Editing a minibinder against a bacterial beta helix protein

The target was a bacterial right-handed beta helix domain-containing protein.

Target sequence: MRLCRRLLILLLLLPGACARPQPPVLTFGDHVIAGAETWSGEVRISGVVTVKKTGLLTILPGTRVLFAKVDRDGDGIGDAELLVEGRLVARGRSEQPILFSSAEQEPAPADWKYLYLDFARPAEISHLISEYAYSGIQIHFSKAQLTDSEFRYNIDGVRFSTVNLELARNLIHHNRNGLRYEERRSTGRVHHNTIRDNDVGLFVVTRSSGRVLVEQNNIVNNREYQVKFGLQQRRNVAFPRNWWGTTDPRTIQRQFFDHRFDGTLGRAEAPQFLLAPVPGTP

Starting binder: NEEDVDIFLDLEFRQRRIERFLAAGNTPENQEKIKAIEKEMVADKNAIPILEKLIKSDELTENQKEKAKKIIAVLKVLEEEFKEEEEEE

Predicted complex (target, then binder):
Amino acid sequence: MRLCRRLLILLLLLPGACARPQPPVLTFGDHVIAGAETWSGEVRISGVVTVKKTGLLTILPGTRVLFAKVDRDGDGIGDAELLVEGRLVARGRSEQPILFSSAEQEPAPADWKYLYLDFARPAEISHLISEYAYSGIQIHFSKAQLTDSEFRYNIDGVRFSTVNLELARNLIHHNRNGLRYEERRSTGRVHHNTIRDNDVGLFVVTRSSGRVLVEQNNIVNNREYQVKFGLQQRRNVAFPRNWWGTTDPRTIQRQFFDHRFDGTLGRAEAPQFLLAPVPGTP
Amino acid sequence: NEEDVDIFLDLEFRQRRIERFLAAGNTPENQEKIKAIEKEMVADKNAIPILEKLIKSDELTENQKEKAKKIIAVLKVLEEEFKEEEEEE
């Protein structure tokens, strides 16, 4: 290496000798990952990429994954997606986030379908930005850690049903629904997130009773409701120790679409609501 | 309305997941996954009336209406299986 360093210095004086590597560009229609695959640079997807149960997809910091809007069934929702039945490791960095976005010149929500974890092996996701999807991420029958990430300009920012989930330190904003879920048999924690400037902050669709602990979040400035119960959410659900943007308990309660608006629904409760924004949140 | 269409879309996407597992092979593991999805689909007892209303509306495409009819048929079968399973427990 010492001799090679001296030769390298001479080569640096020549044109093109130390030219920066070209960023990789991968292009997929439908694609199957049954073994180990690593993504970096730019990835363009126009179909369904599937990480099979035997597969491992590792996405490196700074990777840009761009989905073309392809509407095969005419429903107005882009059909390109990343479907994970195996293992996903998507760890970005704060200065080098992983990006999931639309490939369109004028991007719009639902340009692509979703990042979908479906009976997946435990997933590790951090420093991801996911935007312009039908669901920024959708998690079913899986265990996942989703941290330090941003979900914006989607129909649903983060959506789940029947999970074991750690959802922490995420910024979820400018979606139709920020966090949308059917708790069912889910367990886990939703904490230290900022859920703001969505049409609806938390959309609690059905079958929730509070087994997923939603605490220590900022849930603020959501346009229609901070919490909305779906038409079949009949149980009461508590959201303890959250910051709702105000210290007035009547104002907090008016921001919940629940039994107060529709007597067939349960009550959304905010016990021990916080008096200030949560420290250590995005 | 928007919420009704969303219920159809959720069911249609779940049905696509079932069909993918069926195509992947008739293994005990795949059958367990299918049953888990099916139990969640039938848990919402209002789905059939909502789909029937959507079929009569202009909120779905003709292709989506055909899919909704098939989903109704599947749900009716699954609701009977779900009732029988509850009674045996």
């Amino acid at each position: 290496m010492r001799l090679c360093r001296r030769l390298l210095i001479l080569l640096l004086l020549l044109p093109g000798a130390c030219a920066r590597p070209q960023p990789p560009v991968l292009t997929f229609g439908d694609h199957v990952i049954a073994g180990a695959e690593t993504w970096s640079g730019e990835v363009r997807i126009s179909g369904v990429v599937t990480v099979k149960k035997t597969g491992l997809l590792t996405i490196l910091p700074g990777t840009r994954v761009l989905f073309a809007k392809v509407d095969r069934d005419g429903d107005g929702i882009g059909d390109a997606e990343l479907l994970v039945e195996g293992r996903l490791v998507a760890r970005g960095r704060s200065e080098q986030p992983i990006l999931f976005s639309s490939a369109e010149q004028e991007p719009a929500p639902a340009d692509w379908k979703y990042l979908y974890l479906d009976f997946a092996r435990p997933a590790e996701i951090s420093h991801l930005i996911s935007e312009y999807a039908y669901s920024g991420i959708q998690i079913h029958f899986s265990k996942a850690q989703l941290t330090d990430s941003e979900f914006r300009y989607n129909i649903d920012g983060v959506r789940f049903s029947t999970v074991n989930l750690e959802l922490a330190r995420n910024l979820i904003h400018h979606n139709r629904n920020g966090l949308r879920y059917e708790e069912r048999r889910s367990t886990g924690r939703v904490h230290h997130n900022t859920i703001r400037d969505n049409d609806v902050g938390l959309f609690v669709v059905t079958r929730s009773s509070g087994r997923v602990l939603v605490e220590q979040n900022n849930i603020v400035n959501n346009r229609e409701y901070q919490v909305k119960f779906g038409l079949q959410q009949r149980r009461n659900v508590a959201f303890p120790r959250n910051w709702w943007g105000t210290t007035d308990p009547r104002t907090i309660q008016r921001q919940f679409f629940d039994h107060r608006f529709d007597g067939t629904l349960g009550r959304a409760e905010a016990p021990q609501f916080l008096l200030a924004p949560v420290p250590g949140t995005p | 309305n928007e919420e009704d269409v969303d219920i159809f879309l959720d069911l249609e996407f779940r049905q696509r997941r079932i069909e993918r597992f069926l195509a992947a092979g008739n293994t005990p593991e795949n059958q367990e996954k299918i049953k888990a999805i099916e139990k969640e689909m039938v848990a919402d007892k209002n789905a059939i009336p909502i789909l029937e209303k959507l079929i009569k509306s202009d909120e779905l495409t003709e292709n989506q209406k055909e899919k909704a009819k098939k989903i109704i048929a599947v749900l009716k079968v699954l609701e009977e299986e779900f009732k029988e399973e509850e009674e045996e427990e």

Every structure and outcome here reflects a computer prediction of the interface rather than a laboratory measurement.

1. We began with Phe21Ala and Lys67Asp, and the predicted verdict was detrimental. In the binder's first helix, Phe21 had rested against target Phe119, while Lys67, in the fourth, had grazed target Asp73. Neither replacement kept a steady contact, and binder Arg17 lost its salt bridge to target Glu85. Removing the ring plausibly left a gap.

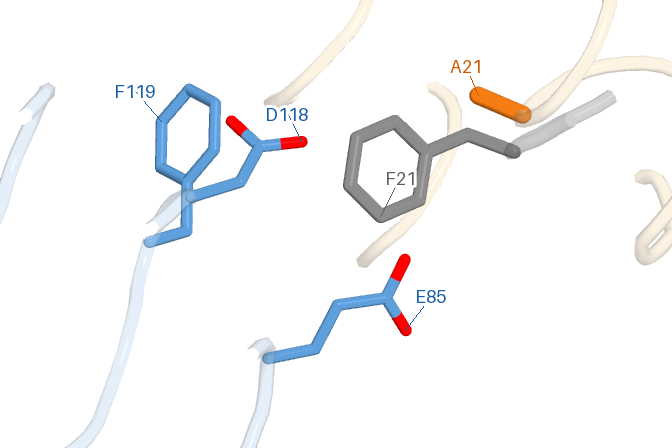
Phe21Ala near target Glu85, Asp118 and Phe119, with the old side chain gray, the new one orange and target residues blue. Here and below, any dashes link polar atoms that lie close in one sampled model; the description keeps to bonds found in a majority of the models.

2. Introduced into the binder, Asp6Leu and Glu29Gly compromised the predicted affinity. Asp6, in the first helix, had bonded to target Tyr134 and Arg180, which leucine only brushed. In the second helix, glycine gave up Glu29's salt bridge to target Lys53. Both edits removed an acid facing a positive charge, so either could have been responsible.

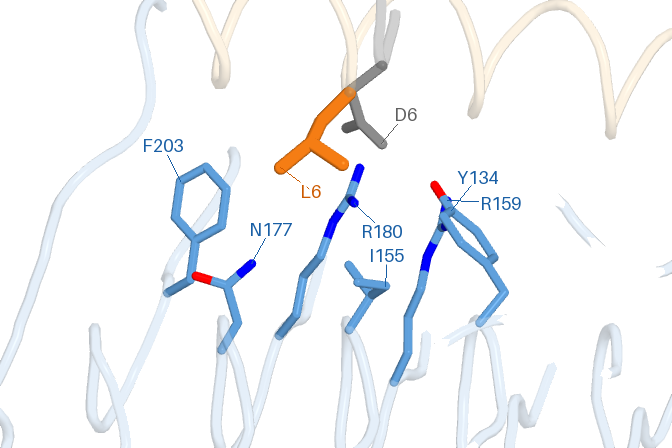
Asp6Leu with target Tyr134, Arg159, Arg180 and Phe203.

3. Edited by Phe13Ile and Arg17Tyr, the binder was expected to bind far less strongly. In the first helix, Phe13 had lain against target Lys113, Tyr114 and Tyr134, and Arg17 had paired with target Glu85 and Asp118. The variant could not be placed confidently, leaving the loss of aromatic packing and charge pairing as a likely explanation only.

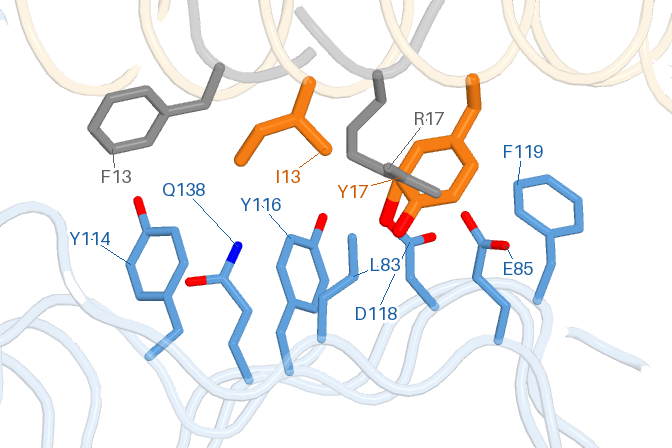
Phe13Ile and Arg17Tyr with target Glu85, Tyr114, Tyr116 and Asp118.

4. Glu3Leu and Arg14Lys rendered the modelled binder less sticky. Leucine scarcely reached target Leu231, where Glu3 had packed. Lysine kept Arg14's charge but not its salt bridge to target Glu182, perhaps for want of arginine's longer reach. Binder Phe13 also shifted from target Lys113 and Tyr134 toward Tyr116.

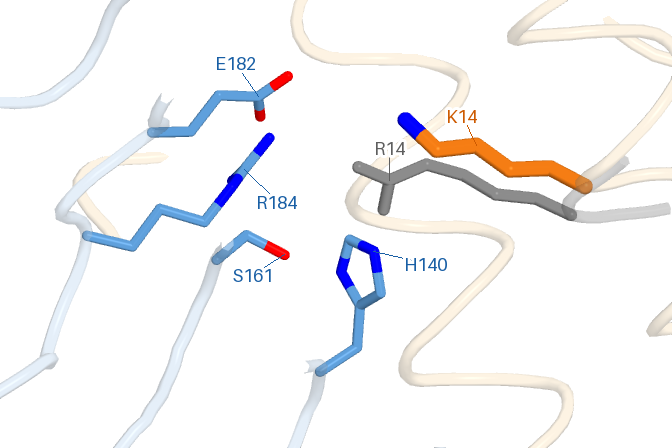
Arg14Lys with target His140, Ser161, Glu182 and Arg184.

5. The Glu2Arg and Lys45Glu variant was compared with the parent, and its predicted binding was better. Near the binder's N-terminus, Arg2 traded a salt bridge with target Arg176 for one with target Glu224, while lying against Arg176 despite their like charges. In the loop after the second helix, Glu45 paired with target Arg234, where lysine had found no steady partner. Binder Glu3 also gained a bridge to target Lys228. Both edits were carried forward.

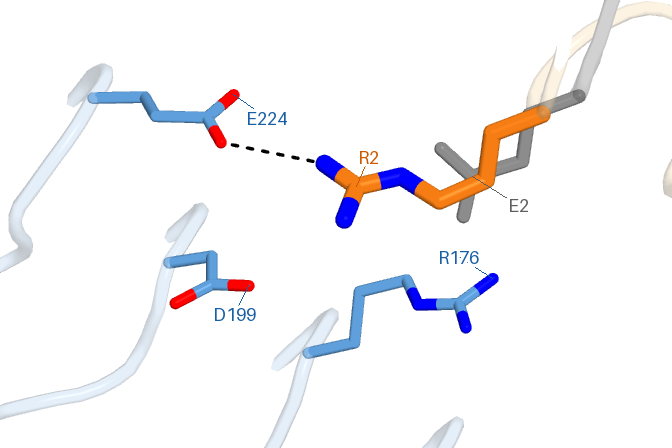
Glu2Arg with target Arg176, Asp199 and Glu224.

6. Arg17Trp and Arg20Ile, when introduced together, severely impaired predicted binding. These arginines, a helical turn apart, had between them paired with target Glu85 and Asp118 and packed against Leu83, Tyr116 and His140. No reliable pose emerged. Hydrophobic side chains presumably could not satisfy the two target acids.

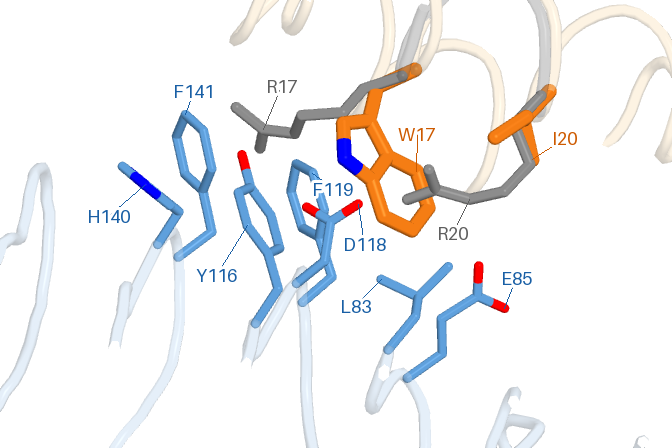
Arg17Trp and Arg20Ile, overlaid on the parent's pose, with target Leu83, Glu85, Tyr116 and Asp118.

7. For Arg2Tyr and Glu89Asp, the computed verdict was inconsequential, and the parent stayed. Tyrosine still lay against target Arg176, shedding both the like-charge clash and the bridge to target Glu224, changes that may have cancelled. The binder's last residue made no steady contact in either form. Elsewhere, binder Asp6 bonded to target Tyr134 and binder Lys67 to target Asp73, possibly compensating too.

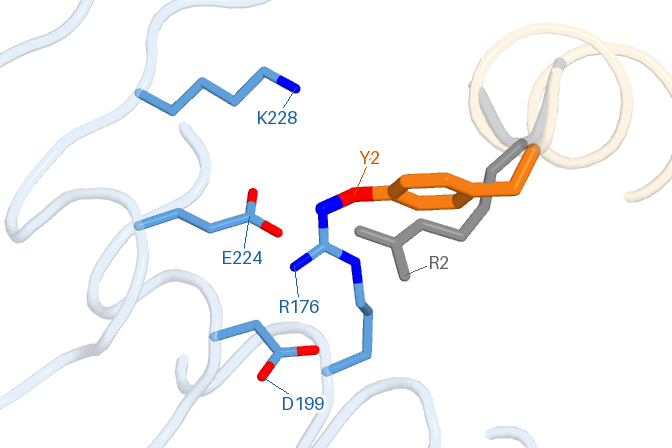
Arg2Tyr with target Arg176, Asp199, Glu224 and Lys228.

8. Once in the binder, Phe21Tyr and Ala24Gln improved the predicted affinity. Tyrosine kept the ring against target Asp118 and Phe119, reached Glu85, and added a hydrogen bond to Asp118. A turn further along, Gln24 hydrogen-bonded to target Glu85, where alanine had made no lasting contact. Hydrogen-bond donors seemed to suit this acidic patch, and the pair entered the parent.

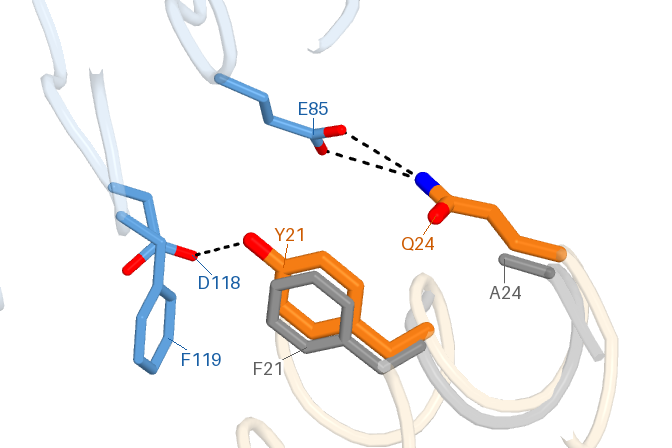
Phe21Tyr and Ala24Gln with target Glu85, Asp118 and Phe119.

9. With Asp6Arg and Arg20Val, the binder was predicted to bind less strongly. Arg6 bonded to target Tyr134 and Asp156, but brought positive charge close to target Arg159 and Arg180, the latter aspartate's former partner. Valine lost Arg20's packing on target Leu83 and its bridge to Glu85. Both positions now appeared poorly matched to the surrounding charges.

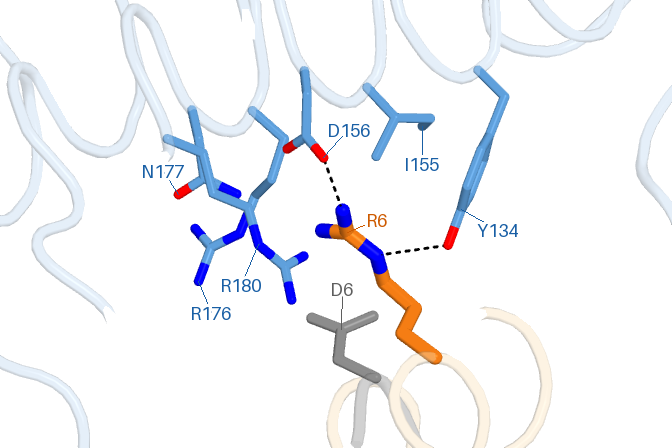
Asp6Arg with target Tyr134, Asp156, Arg176 and Arg180.

10. Glu29Gln and Ile37Pro made the binder far less sticky in the prediction. Glu29 had paired with target Lys53, and Ile37 had leaned on target Phe119. The variant's placement was uncertain. Proline breaks helical hydrogen bonding and may have distorted the second helix, although the lost charge could also have mattered.

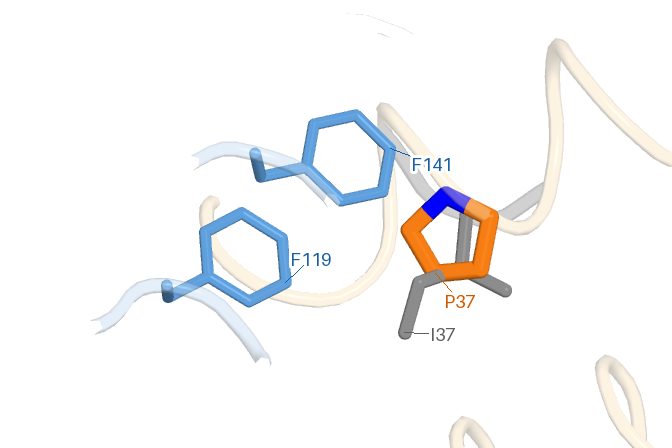
Ile37Pro, overlaid on the parent's pose, with target Phe119 and Phe141.

11. Set against the parent, the Ala36Ile and Glu40Gln variant was predicted to bind worse. Ala36 had nestled against target Phe119 and Phe141. Isoleucine kept only Phe141, and binder Ile37 also left Phe119, suggesting crowding. Gln40 retained the hydrogen bond to target Thr162 but lost Glu40's bond to Ser161 and its backbone-mediated bond with Arg184.

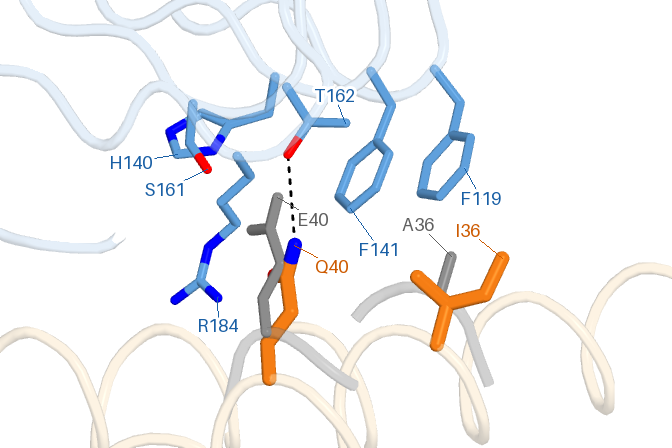
Ala36Ile and Glu40Gln with target Phe119, Phe141, Ser161, Thr162 and Arg184.

12. Introducing Glu3Asp and Arg17Gln greatly impaired modelled binding. Asp3 kept the bridge to target Lys228 and added one to Arg176. Gln17, however, offered only a hydrogen bond to target Asp118, replacing a salt bridge and packing on Tyr116. Binder Phe13 and Arg16 also changed partners. The contacts pointed toward position 17, without isolating it.

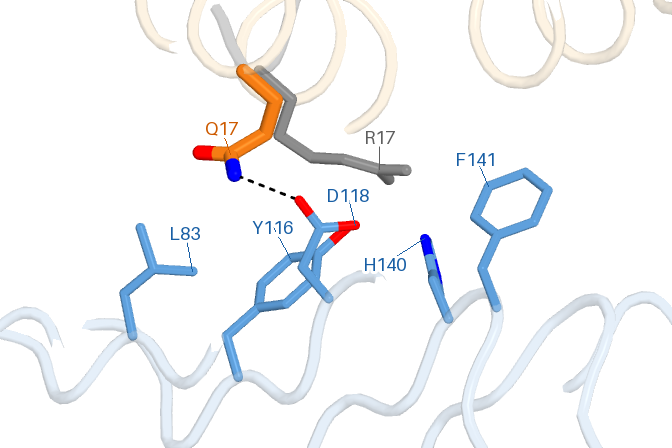
Arg17Gln with target Leu83, Tyr116, Asp118 and His140.

13. On Glu3Val and Glu29Trp, the predicted verdict was strongly detrimental. Valine could not sustain the salt bridge to target Lys228, and tryptophan left target Lys53 for Phe119. New aromatic packing apparently did not make up for abandoning the lysines, and binder Glu40 lost its bond to target Ser161 as well.

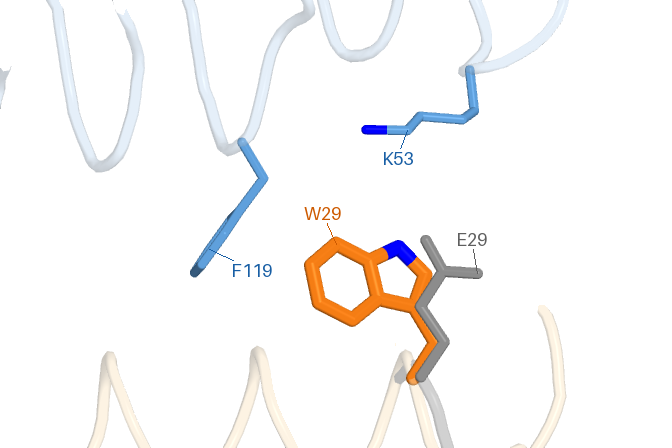
Glu29Trp with target Lys53 and Phe119.

14. Placed in the binder, Arg20Gln and Ile50Asp sharply compromised the computed affinity. Glutamine lost the bridge to target Glu85 and only skimmed Leu83. In the third helix, Ile50 had lightly touched target Leu231, and aspartate made no steady contact. A charge at this hydrophobic position might also have unsettled the binder's fold.

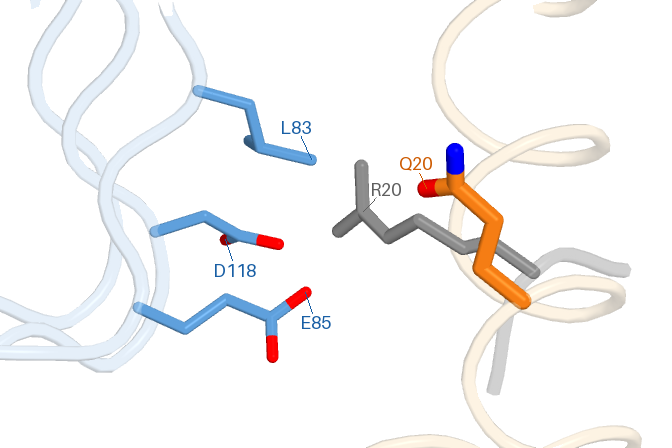
Arg20Gln with target Leu83, Glu85 and Asp118.

15. Given Lys39Phe and Asp44Asn, the binder was expected to bind more strongly, and this variant became the parent. Position 39, in the second helix, only grazed target Arg184 before and after, as did loop position 44 with target Gln232. Binder Phe13 lost its packing on target Lys113. The contacts did not explain the gain.

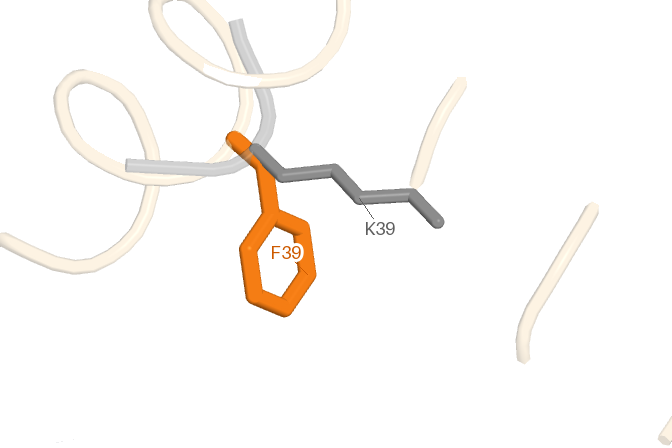
Lys39Phe, with no target residue near enough to be drawn.

16. Arg17Lys and Glu45Gln left the modelled binder much less sticky. Lysine stayed against target Tyr116 but lost Leu83 and the bridges to Glu85 and Asp118, suggesting that positive charge alone could not replace arginine's broad, forked tip. Gln45 lost the bridge to target Arg234, and binder Gln24 let go of target Glu85.

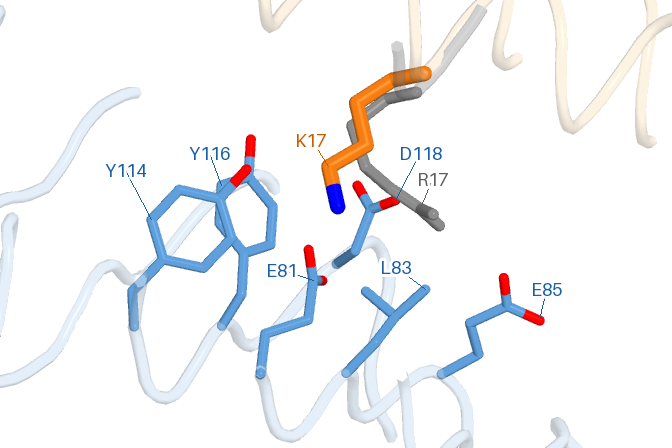
Arg17Lys with target Leu83, Glu85, Tyr116 and Asp118.

The best design came from round 15, carrying Glu2Arg, Phe21Tyr, Ala24Gln, Lys39Phe, Asp44Asn and Lys45Glu. It was predicted to bind far better than the starting binder, with a confidently modelled interface.

Final binder: NREDVDIFLDLEFRQRRIERYLAQGNTPENQEKIKAIEFEMVANENAIPILEKLIKSDELTENQKEKAKKIIAVLKVLEEEFKEEEEEE

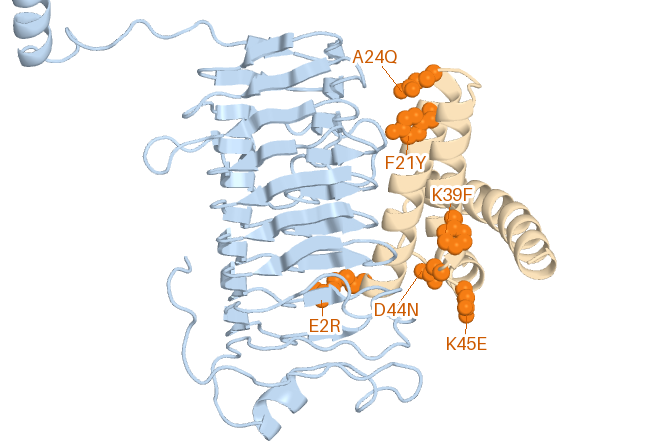
The final complex, with the target pale blue, the binder pale orange and side chains differing from the start as orange spheres.

So what did this target want? Edits always came in pairs, making single-position lessons inferences. Above all, the predictions favored arginine at binder positions 17 and 20, over target Leu83, Glu85 and Asp118, with the donors Tyr21 and Gln24 alongside. Every variant replacing either arginine fared worse.

Around that patch, they favored matched charges: acids at binder positions 3, 6, 29 and 45 for target Lys228, Arg180, Lys53 and Arg234, and arginine at 14 for target Glu182. Binder Asp10 and Arg16 also formed salt bridges but were never varied. Packing favored an aromatic ring at binder position 13 against target Tyr114 and Tyr134, a small residue at 36 by target Phe119 and Phe141, and isoleucine at 37, with Glu40 bonding to target Ser161, Thr162 and Arg184. Binder position 2 accepted arginine or tyrosine.

The predictions argued against trading salt bridges for hydrophobic or neutral side chains in the acidic patch or opposite the target's lysines, substituting lysine for an interface arginine, removing the ring at binder position 21, or putting proline into the second helix.